# Minibinder replacements against an archaeal DUF504 domain-containing protein

The surface covered by the binder ran from a stretch of β-strand on the target, across a neighbouring helix, to a tail rich in proline and basic residues. The target was an archaeal DUF504 domain-containing protein, possibly a single domain of it, and the binder was a 77-residue minibinder.

Target sequence: MARLSKAKRVKRRWVGVRLKREPDREYLESEIQYLIPDSDLRLYDLQKDGQYSIAIIRVPLPDLPRFRMVSEECEWIEPLTTSGKIRLVRERLSIPKPPRRR

Starting binder sequence: MEYYEVIFFDQKTGENQSFVVEVDENGYVLRTVSYGKKKVSDPMKMYEKMWDDDDYSITVNPITKEEFEAIVAKYGQ

This is the structural model for those sequences.
């Protein structure tokens, strides 16, 4: 069975979020899928930040409005910033940059 | 001295690669030790590449000196 080959890739956005608890990565990946079960949400960065965590979720652009609505109703996730480039989200969230070499 | 564990996830394969890094008070790398299923030959080069790469996940966790030294003892050659 031939699958359709897209000539255009679906654009993605990276959403930086604060999580109100410290879930492990596997549990969090499962919980994120339940937010929009038919979307290709992907957990990227996950970093402990005191009593909570900072994470980056890749969201297909067409699903971004739904993701925002679901996040507003969700008690454990707070969107902080969004960008088409993960580097910018990492900078805004202060994800540690590579240290320098001498 | 700061010590970190850095974990890269390749979103296409589901594999991860890990290393620990020792960073001095001026922000310079002193030591790195790669571990896990597949060693990374140049962990800092990979970190620099992956930080800007939309296809990789990065997790950076602070660790203690004791945790770092345990990894050095087990995997450092």
């Amino acid at each position: 069975m031939a699958r359709l080959s897209k000539a255009k890739r679906v654009k993605r956005r990276w959403v930086g979020v604060r999580l109100k608890r410290e879930p492990d990565r596997e549990y969090l990946e499962s919980e994120i899928q339940y937010l929009i079960p038919d979307s290709d949400l992907r957990l990227y960065d996950l970093q402990k930040d005191g009593q909570y965590s900072i994470a980056i979720i890749r969201v297909p652009l067409p699903d971004l409005p739904r993701f925002r609505m679901v996040s507003e109703e969700c008690e454990w996730i707070e969107p902080l910033t969004t960008s088409g480039k993960i580097r910018l989200v990492r900078e805004r969230l202060s994800i540690p940059k590579p240290p320098r070499r001498r | 001295m700061e010590y970190y564990e850095v974990i890269f996830f390749d979103q296409k394969t589901g594999e991860n690669q890990s290393f620990v890094v020792e960073v001095d008070e001026n922000g310079y790398v002193l030591r790195t030790v790669s571990y896990g299923k597949k060693k990374v030959s140049d962990p800092m080069k990979m970190y620099e590449k992956m930080w800007d790469d939309d296809d990789y996940s990065i997790t950076v966790n602070p660790i203690t000196k004791e945790e770092f030294e345990a990894i050095v003892a087990k995997y450092g050659q």

All structures and changes in binding described here were computed, and none was measured. Each mutant was made from the running best and compared with it, beginning with the starting binder. Replacements always refer to binder residues.

## 1. I58->K

I58, in the binder's fourth strand, lay against target R90 and hydrogen-bonded through its backbone to target D45. Lysine was predicted to impair binding and was not kept. The mutant could not be placed reliably on the target, but a positive charge beside R90 may have been unfavorable, as may the loss of isoleucine's nonpolar packing.

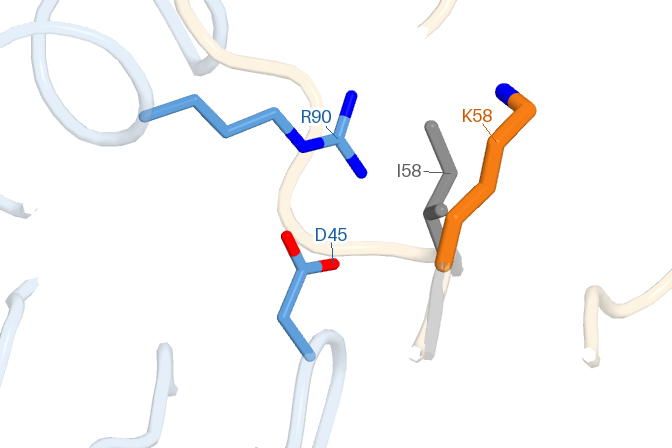
I58->K is overlaid on the earlier pose near target D45 and R90, with the old side chain gray, the new one orange and target residues blue. Dashes in these pictures mark polar contacts in a single prediction; the text counts only contacts that most of the models share.

## 2. D42->N

The binder's loop residue D42 formed a salt bridge with target R101. Its replacement by asparagine was predicted to be neutral, so the running best stood. The uncharged amide only grazed R101, which suggested that the salt bridge had contributed little.

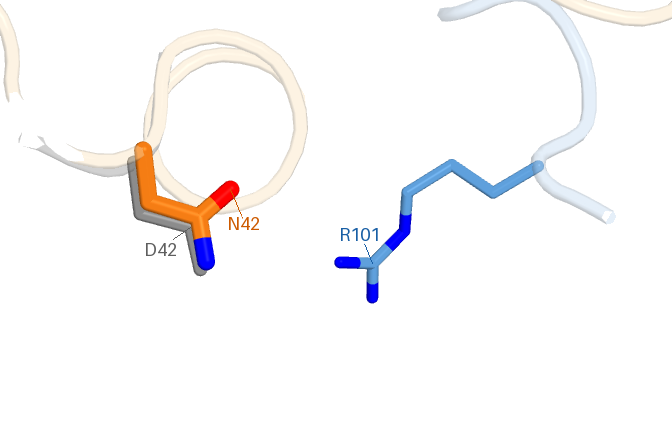
D42->N is shown beside target R101.

## 3. N26->G and I58->W

This mutant changed N26, a loop residue without lasting target contact, together with I58, which touched target D45 and R90. It was expected to be a much weaker binder and was discarded. No dependable model of the complex emerged. Tryptophan may have been too bulky, although a loop loosened by glycine could also have contributed.

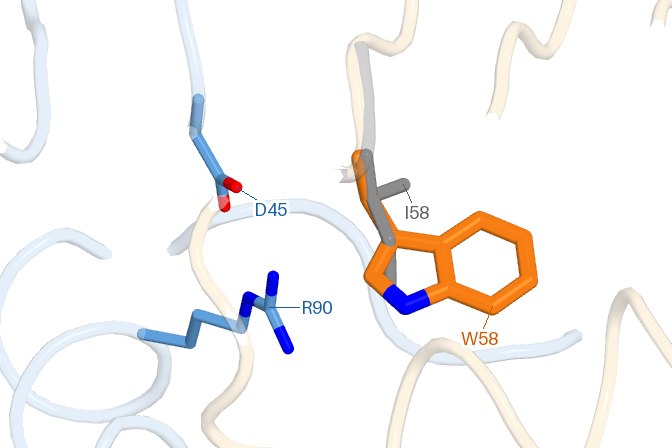
I58->W is superimposed on the earlier pose with target D45 and R90.

## 4. Y28->E

Y28, in a binder loop, rested against R100, R101 and R102 of the target's tail. Glutamate was predicted to be deleterious, and tyrosine stayed. The mutant's position on the target was uncertain. An acid might seem a natural partner for arginines, but their flat guanidinium groups also stack on aromatic rings, and that may have mattered more.

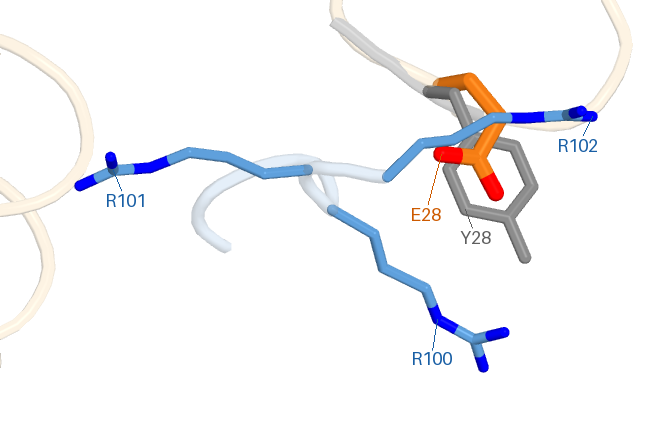
Y28->E is laid over the earlier pose beside target R100, R101 and R102.

## 5. I58->N

Asparagine put a polar group of similar size where I58 had met target D45 and R90. This was predicted to impair binding severely, and the replacement was dropped. No convincing bound arrangement was found. Because asparagine is neither charged nor bulky, the likely cost was the loss of a hydrophobic, β-branched residue well suited to a strand.

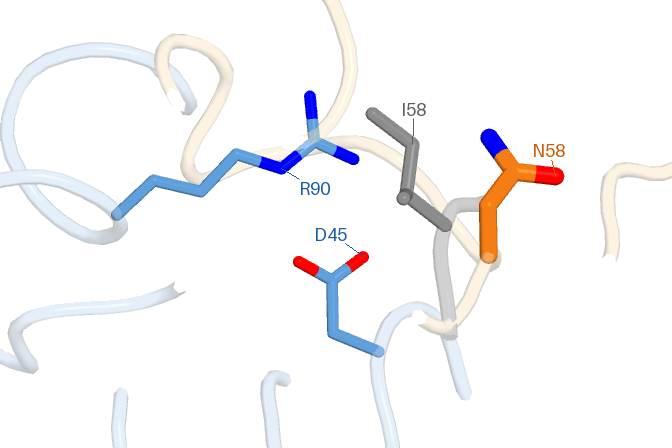
I58->N is overlaid on the earlier pose with target D45 and R90.

## 6. G27->N

G27, in a binder loop, shared a backbone-to-backbone hydrogen bond with target R100. Asparagine was predicted to improve binding, and this mutant became the running best. N27 preserved that bond and also packed against target P99. A side chain here probably supplied contact with the tail that glycine could not offer.

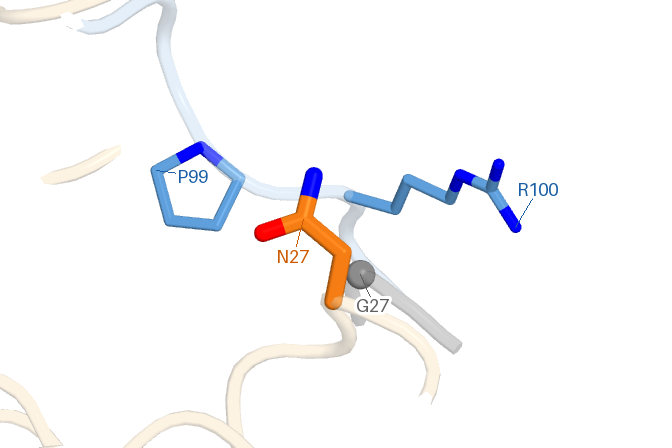
G27->N is shown with target P99 and R100.

## 7. N27->E and I58->E

Glutamate replaced both N27, which contacted target P99 and R100, and I58, which contacted target D45 and R90. The pair was predicted to be strongly deleterious and was not retained. The complex could not be modelled with confidence. The result fitted a need for nonpolar packing at binder position 58, even beside an arginine, but neither replacement could be blamed alone.

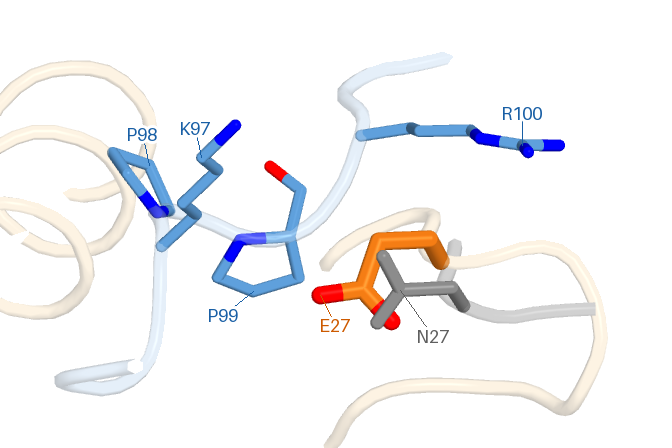
N27->E is superimposed on the earlier pose along target K97, P98, P99 and R100.

## 8. Y28->E

Y28, the neighbour of the target's terminal arginines, was again changed to glutamate, now with binder N27 present. The mutant was expected to be a weaker binder, leaving the running best unchanged. E28 made only glancing contact with target R100 and R102, and binder D24 lost a salt bridge to R102. Charge apparently did not make up for the ring's broad surface.

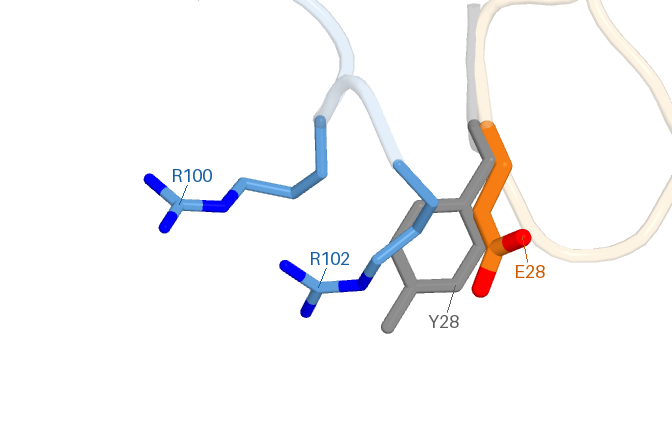
Y28->E is shown near target R100 and R102, with the old binder laid onto the new pose.

## 9. D53->S

D53, in the loop after the binder's first helix, only brushed target I86 and R90. Serine was predicted to be beneficial and joined N27 in the running best. The S53 backbone hydrogen-bonded to R90, and binder S57 gained hydrogen bonds to target R25 and the backbone of target Y44. A smaller, uncharged residue may have let the loop and adjoining strand settle closer. The salt bridge from binder D24 to target R102 disappeared here too, so it seemed dispensable.

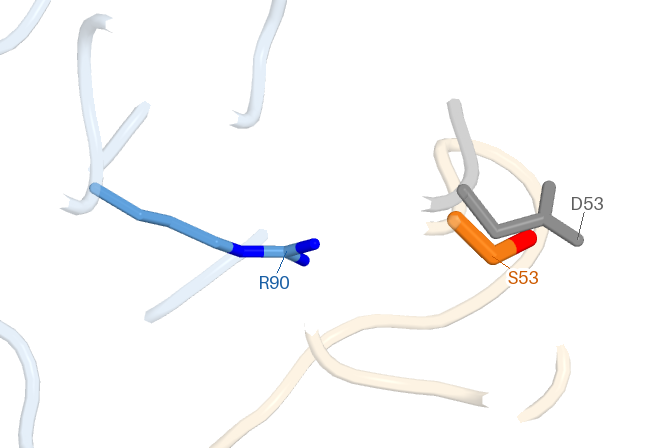
D53->S is shown next to target R90.

## 10. I58->R

Arginine was substituted for I58, which still packed against target R90 and bonded through its backbone to target D45. A far weaker binder was expected, so isoleucine remained. The mutant had no trustworthy placement. Repulsion from R90 was plausible, but the simplest reading of all the replacements here was that the site favored a compact, nonpolar side chain.

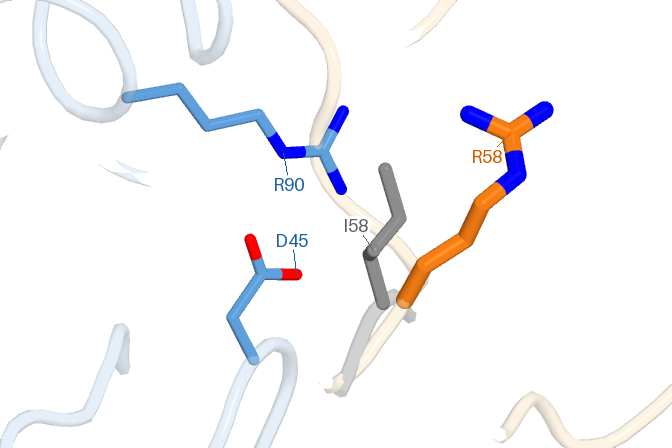
I58->R is laid over the earlier pose near target D45 and R90.

## 11. V23->M

V23, in the binder's second strand, touched target P99. Methionine was predicted to impair binding and was set aside. M23 still reached P99, and binder I58 and V60 gained backbone pairing with target L46. However, binder Q11 and S57 lost hydrogen bonds to target L43 and R25, respectively, and binder Y47 came away from target K97. The longer side chain may have shifted the binder, though these mixed changes did not clearly explain the outcome.

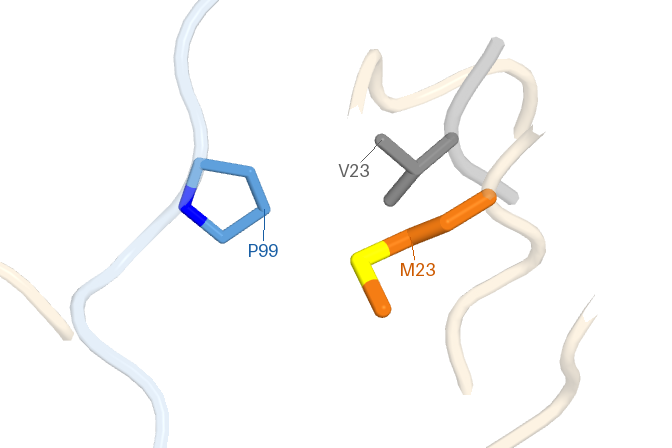
V23->M is shown against target P99.

## 12. N27->W

N27 lay against target P99 and paired with the backbone of target R100. With tryptophan there, the mutant was expected to be a stronger binder and became the running best. W27 kept those contacts, added packing against target P96 and hydrogen-bonded to the backbone of target K97. Aromatic rings fit well against proline, so wider coverage of the tail was the likely benefit.

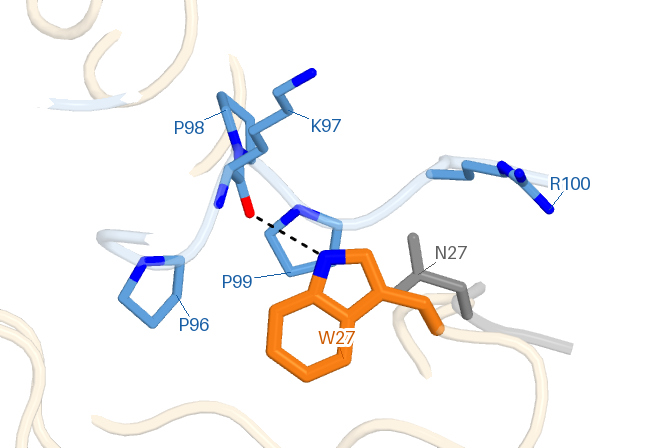
N27->W is shown along target P96, K97, P98, P99 and R100.

## 13. M44->Y and V60->L

M44, in the binder's first helix, contacted target P99 and R101, while V60, in its fourth strand, contacted target P96. Together, the replacements were predicted to be deleterious, and neither was carried forward. Both residues kept their partners, and L60 added backbone pairing with target L46. The contacts of binder W51 were rearranged, binder Q11 lost its hydrogen bond to target L43, and binder E48 lost a salt bridge to target R101. Extra bulk may have disturbed the fit, but the contacts gave no clear cause.

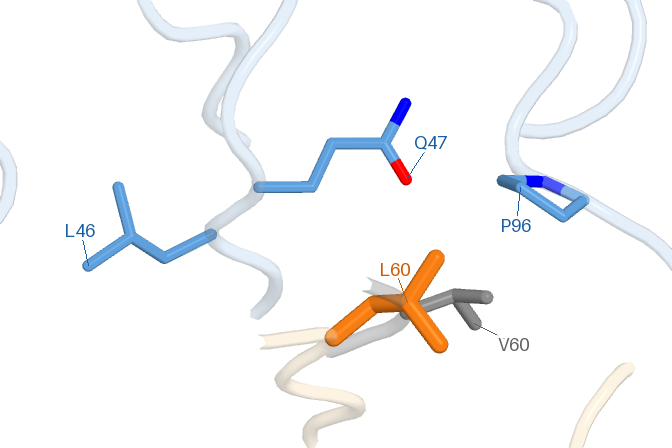
V60->L is shown with target L46, Q47 and P96.

## 14. Q11->H and D52->I

The binder's loop residue Q11 hydrogen-bonded to the backbone of target L43 and touched target Y44, while D52, in its first helix, packed against target R87 and formed a salt bridge with it. The combination was predicted to improve binding and became the running best. H11 hydrogen-bonded to target R42 and lay against both R42 and Y44. I52 retained the packing on R87 without the salt bridge. The histidine ring may have suited its flat neighbours, but this mutant alone could not assign the credit.

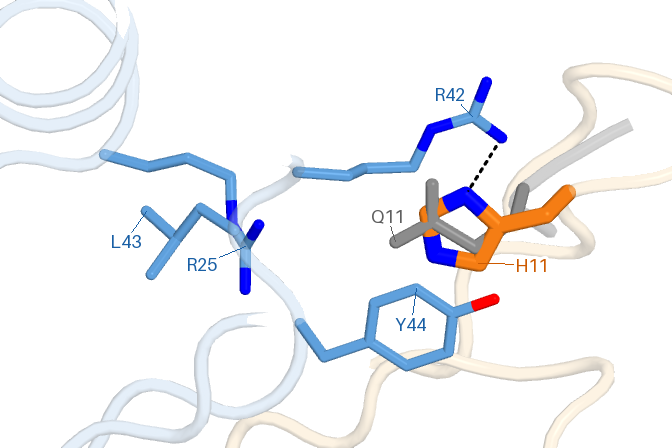
Q11->H is shown among target R25, R42, L43 and Y44.

## 15. W27->N and I52->D

This mutant reverted W27, which touched target P96, K97, P99 and R100, and I52, which rested on target R87. It was predicted to be beneficial and took over as the running best. D52 regained its salt bridge, while N27 found new partners, hydrogen-bonding to the backbones of target S94, I95 and K97. The tail sat differently, with target P96 now against binder Y4 and V23.

The salt bridge, the new fit or both may have helped. Because this mutant differed from mutant 9 only by Q11->H, the successive predicted gains between them also pointed to a benefit from histidine.

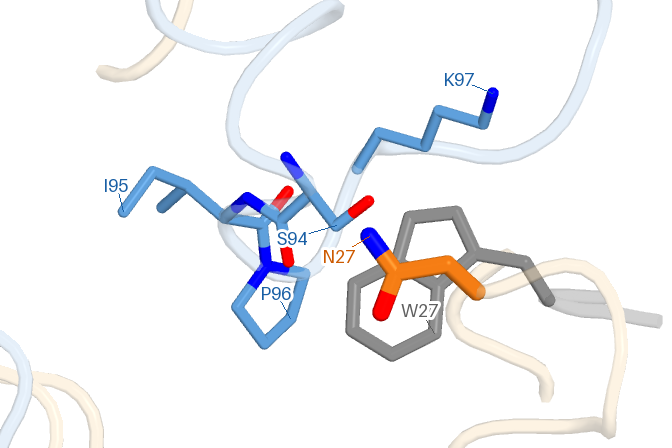
W27->N is shown with target S94, I95, P96 and K97, with the old binder laid onto the new pose.

## 16. D54->L and Y56->T

The binder's loop residue D54 sat against target W14 and I86 and hydrogen-bonded through its backbone to target Y44. The backbone of binder Y56, in the fourth strand, bonded to target R90. Replacing both was predicted to impair binding greatly, and the mutant was rejected. No reliable complex was obtained. Either side chain may have shaped the turn that presented these backbone groups to the target.

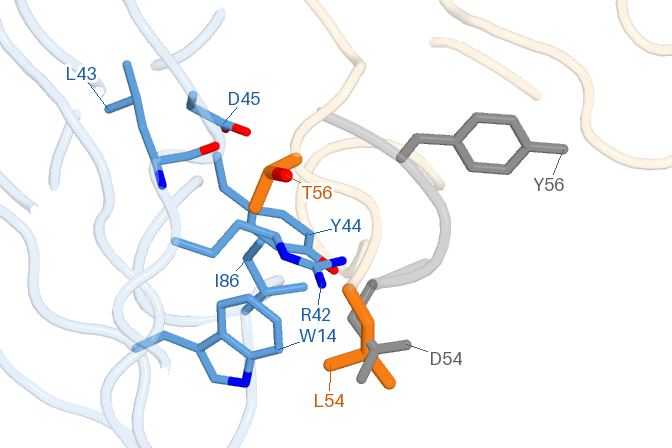
D54->L and Y56->T are overlaid on the earlier pose with target W14, R42, L43, Y44, D45 and I86.

## The resulting design

Mutant 15 was the best overall, carrying Q11->H, G27->N and D53->S. It was expected to be a much stronger binder than the starting design, and its interface was modelled with confidence.

Final binder sequence: MEYYEVIFFDHKTGENQSFVVEVDENNYVLRTVSYGKKKVSDPMKMYEKMWDSDDYSITVNPITKEEFEAIVAKYGQ

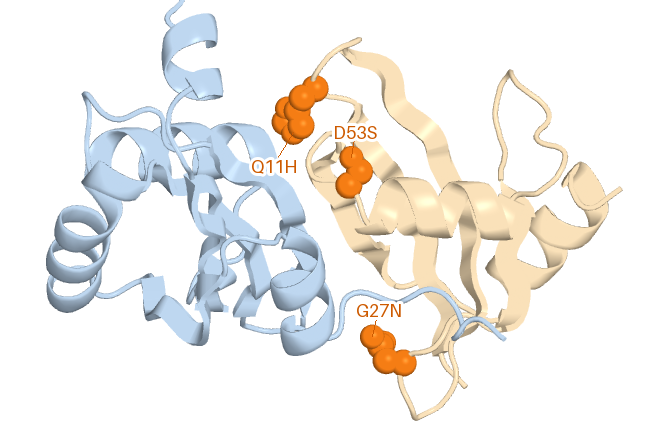
The whole final complex is shown with the target pale blue, the binder pale orange and the side chains that differ from the start as orange spheres.

## What this target wants from a binder

The predictions favored a binder strand running along target Y44 to Q47, with the backbones of binder I58 and V60 paired to target L46. Binder position 58 called for a compact hydrophobic residue, since every mutant with a charged, polar or bulky substitute for isoleucine fared worse. Nearby, histidine was preferred to glutamine at binder position 11, against target Y44.

On the target's helix, R90 was the hub, contacted by binder W51 and I58 and by the backbones of binder S53 and Y56. Small, neutral serine was favored over aspartate at position 53. W51 was never varied, so only its contacts suggested its importance.

Along the tail, the predictions favored tyrosine at binder position 28 and a side chain able to pack and hydrogen-bond at position 27, where asparagine and tryptophan each helped in some setting. They argued against trading Y28 for an acid merely to match the arginines, lengthening V23 to methionine, enlarging M44 and V60 together, or changing D54 and Y56 together to leucine and threonine.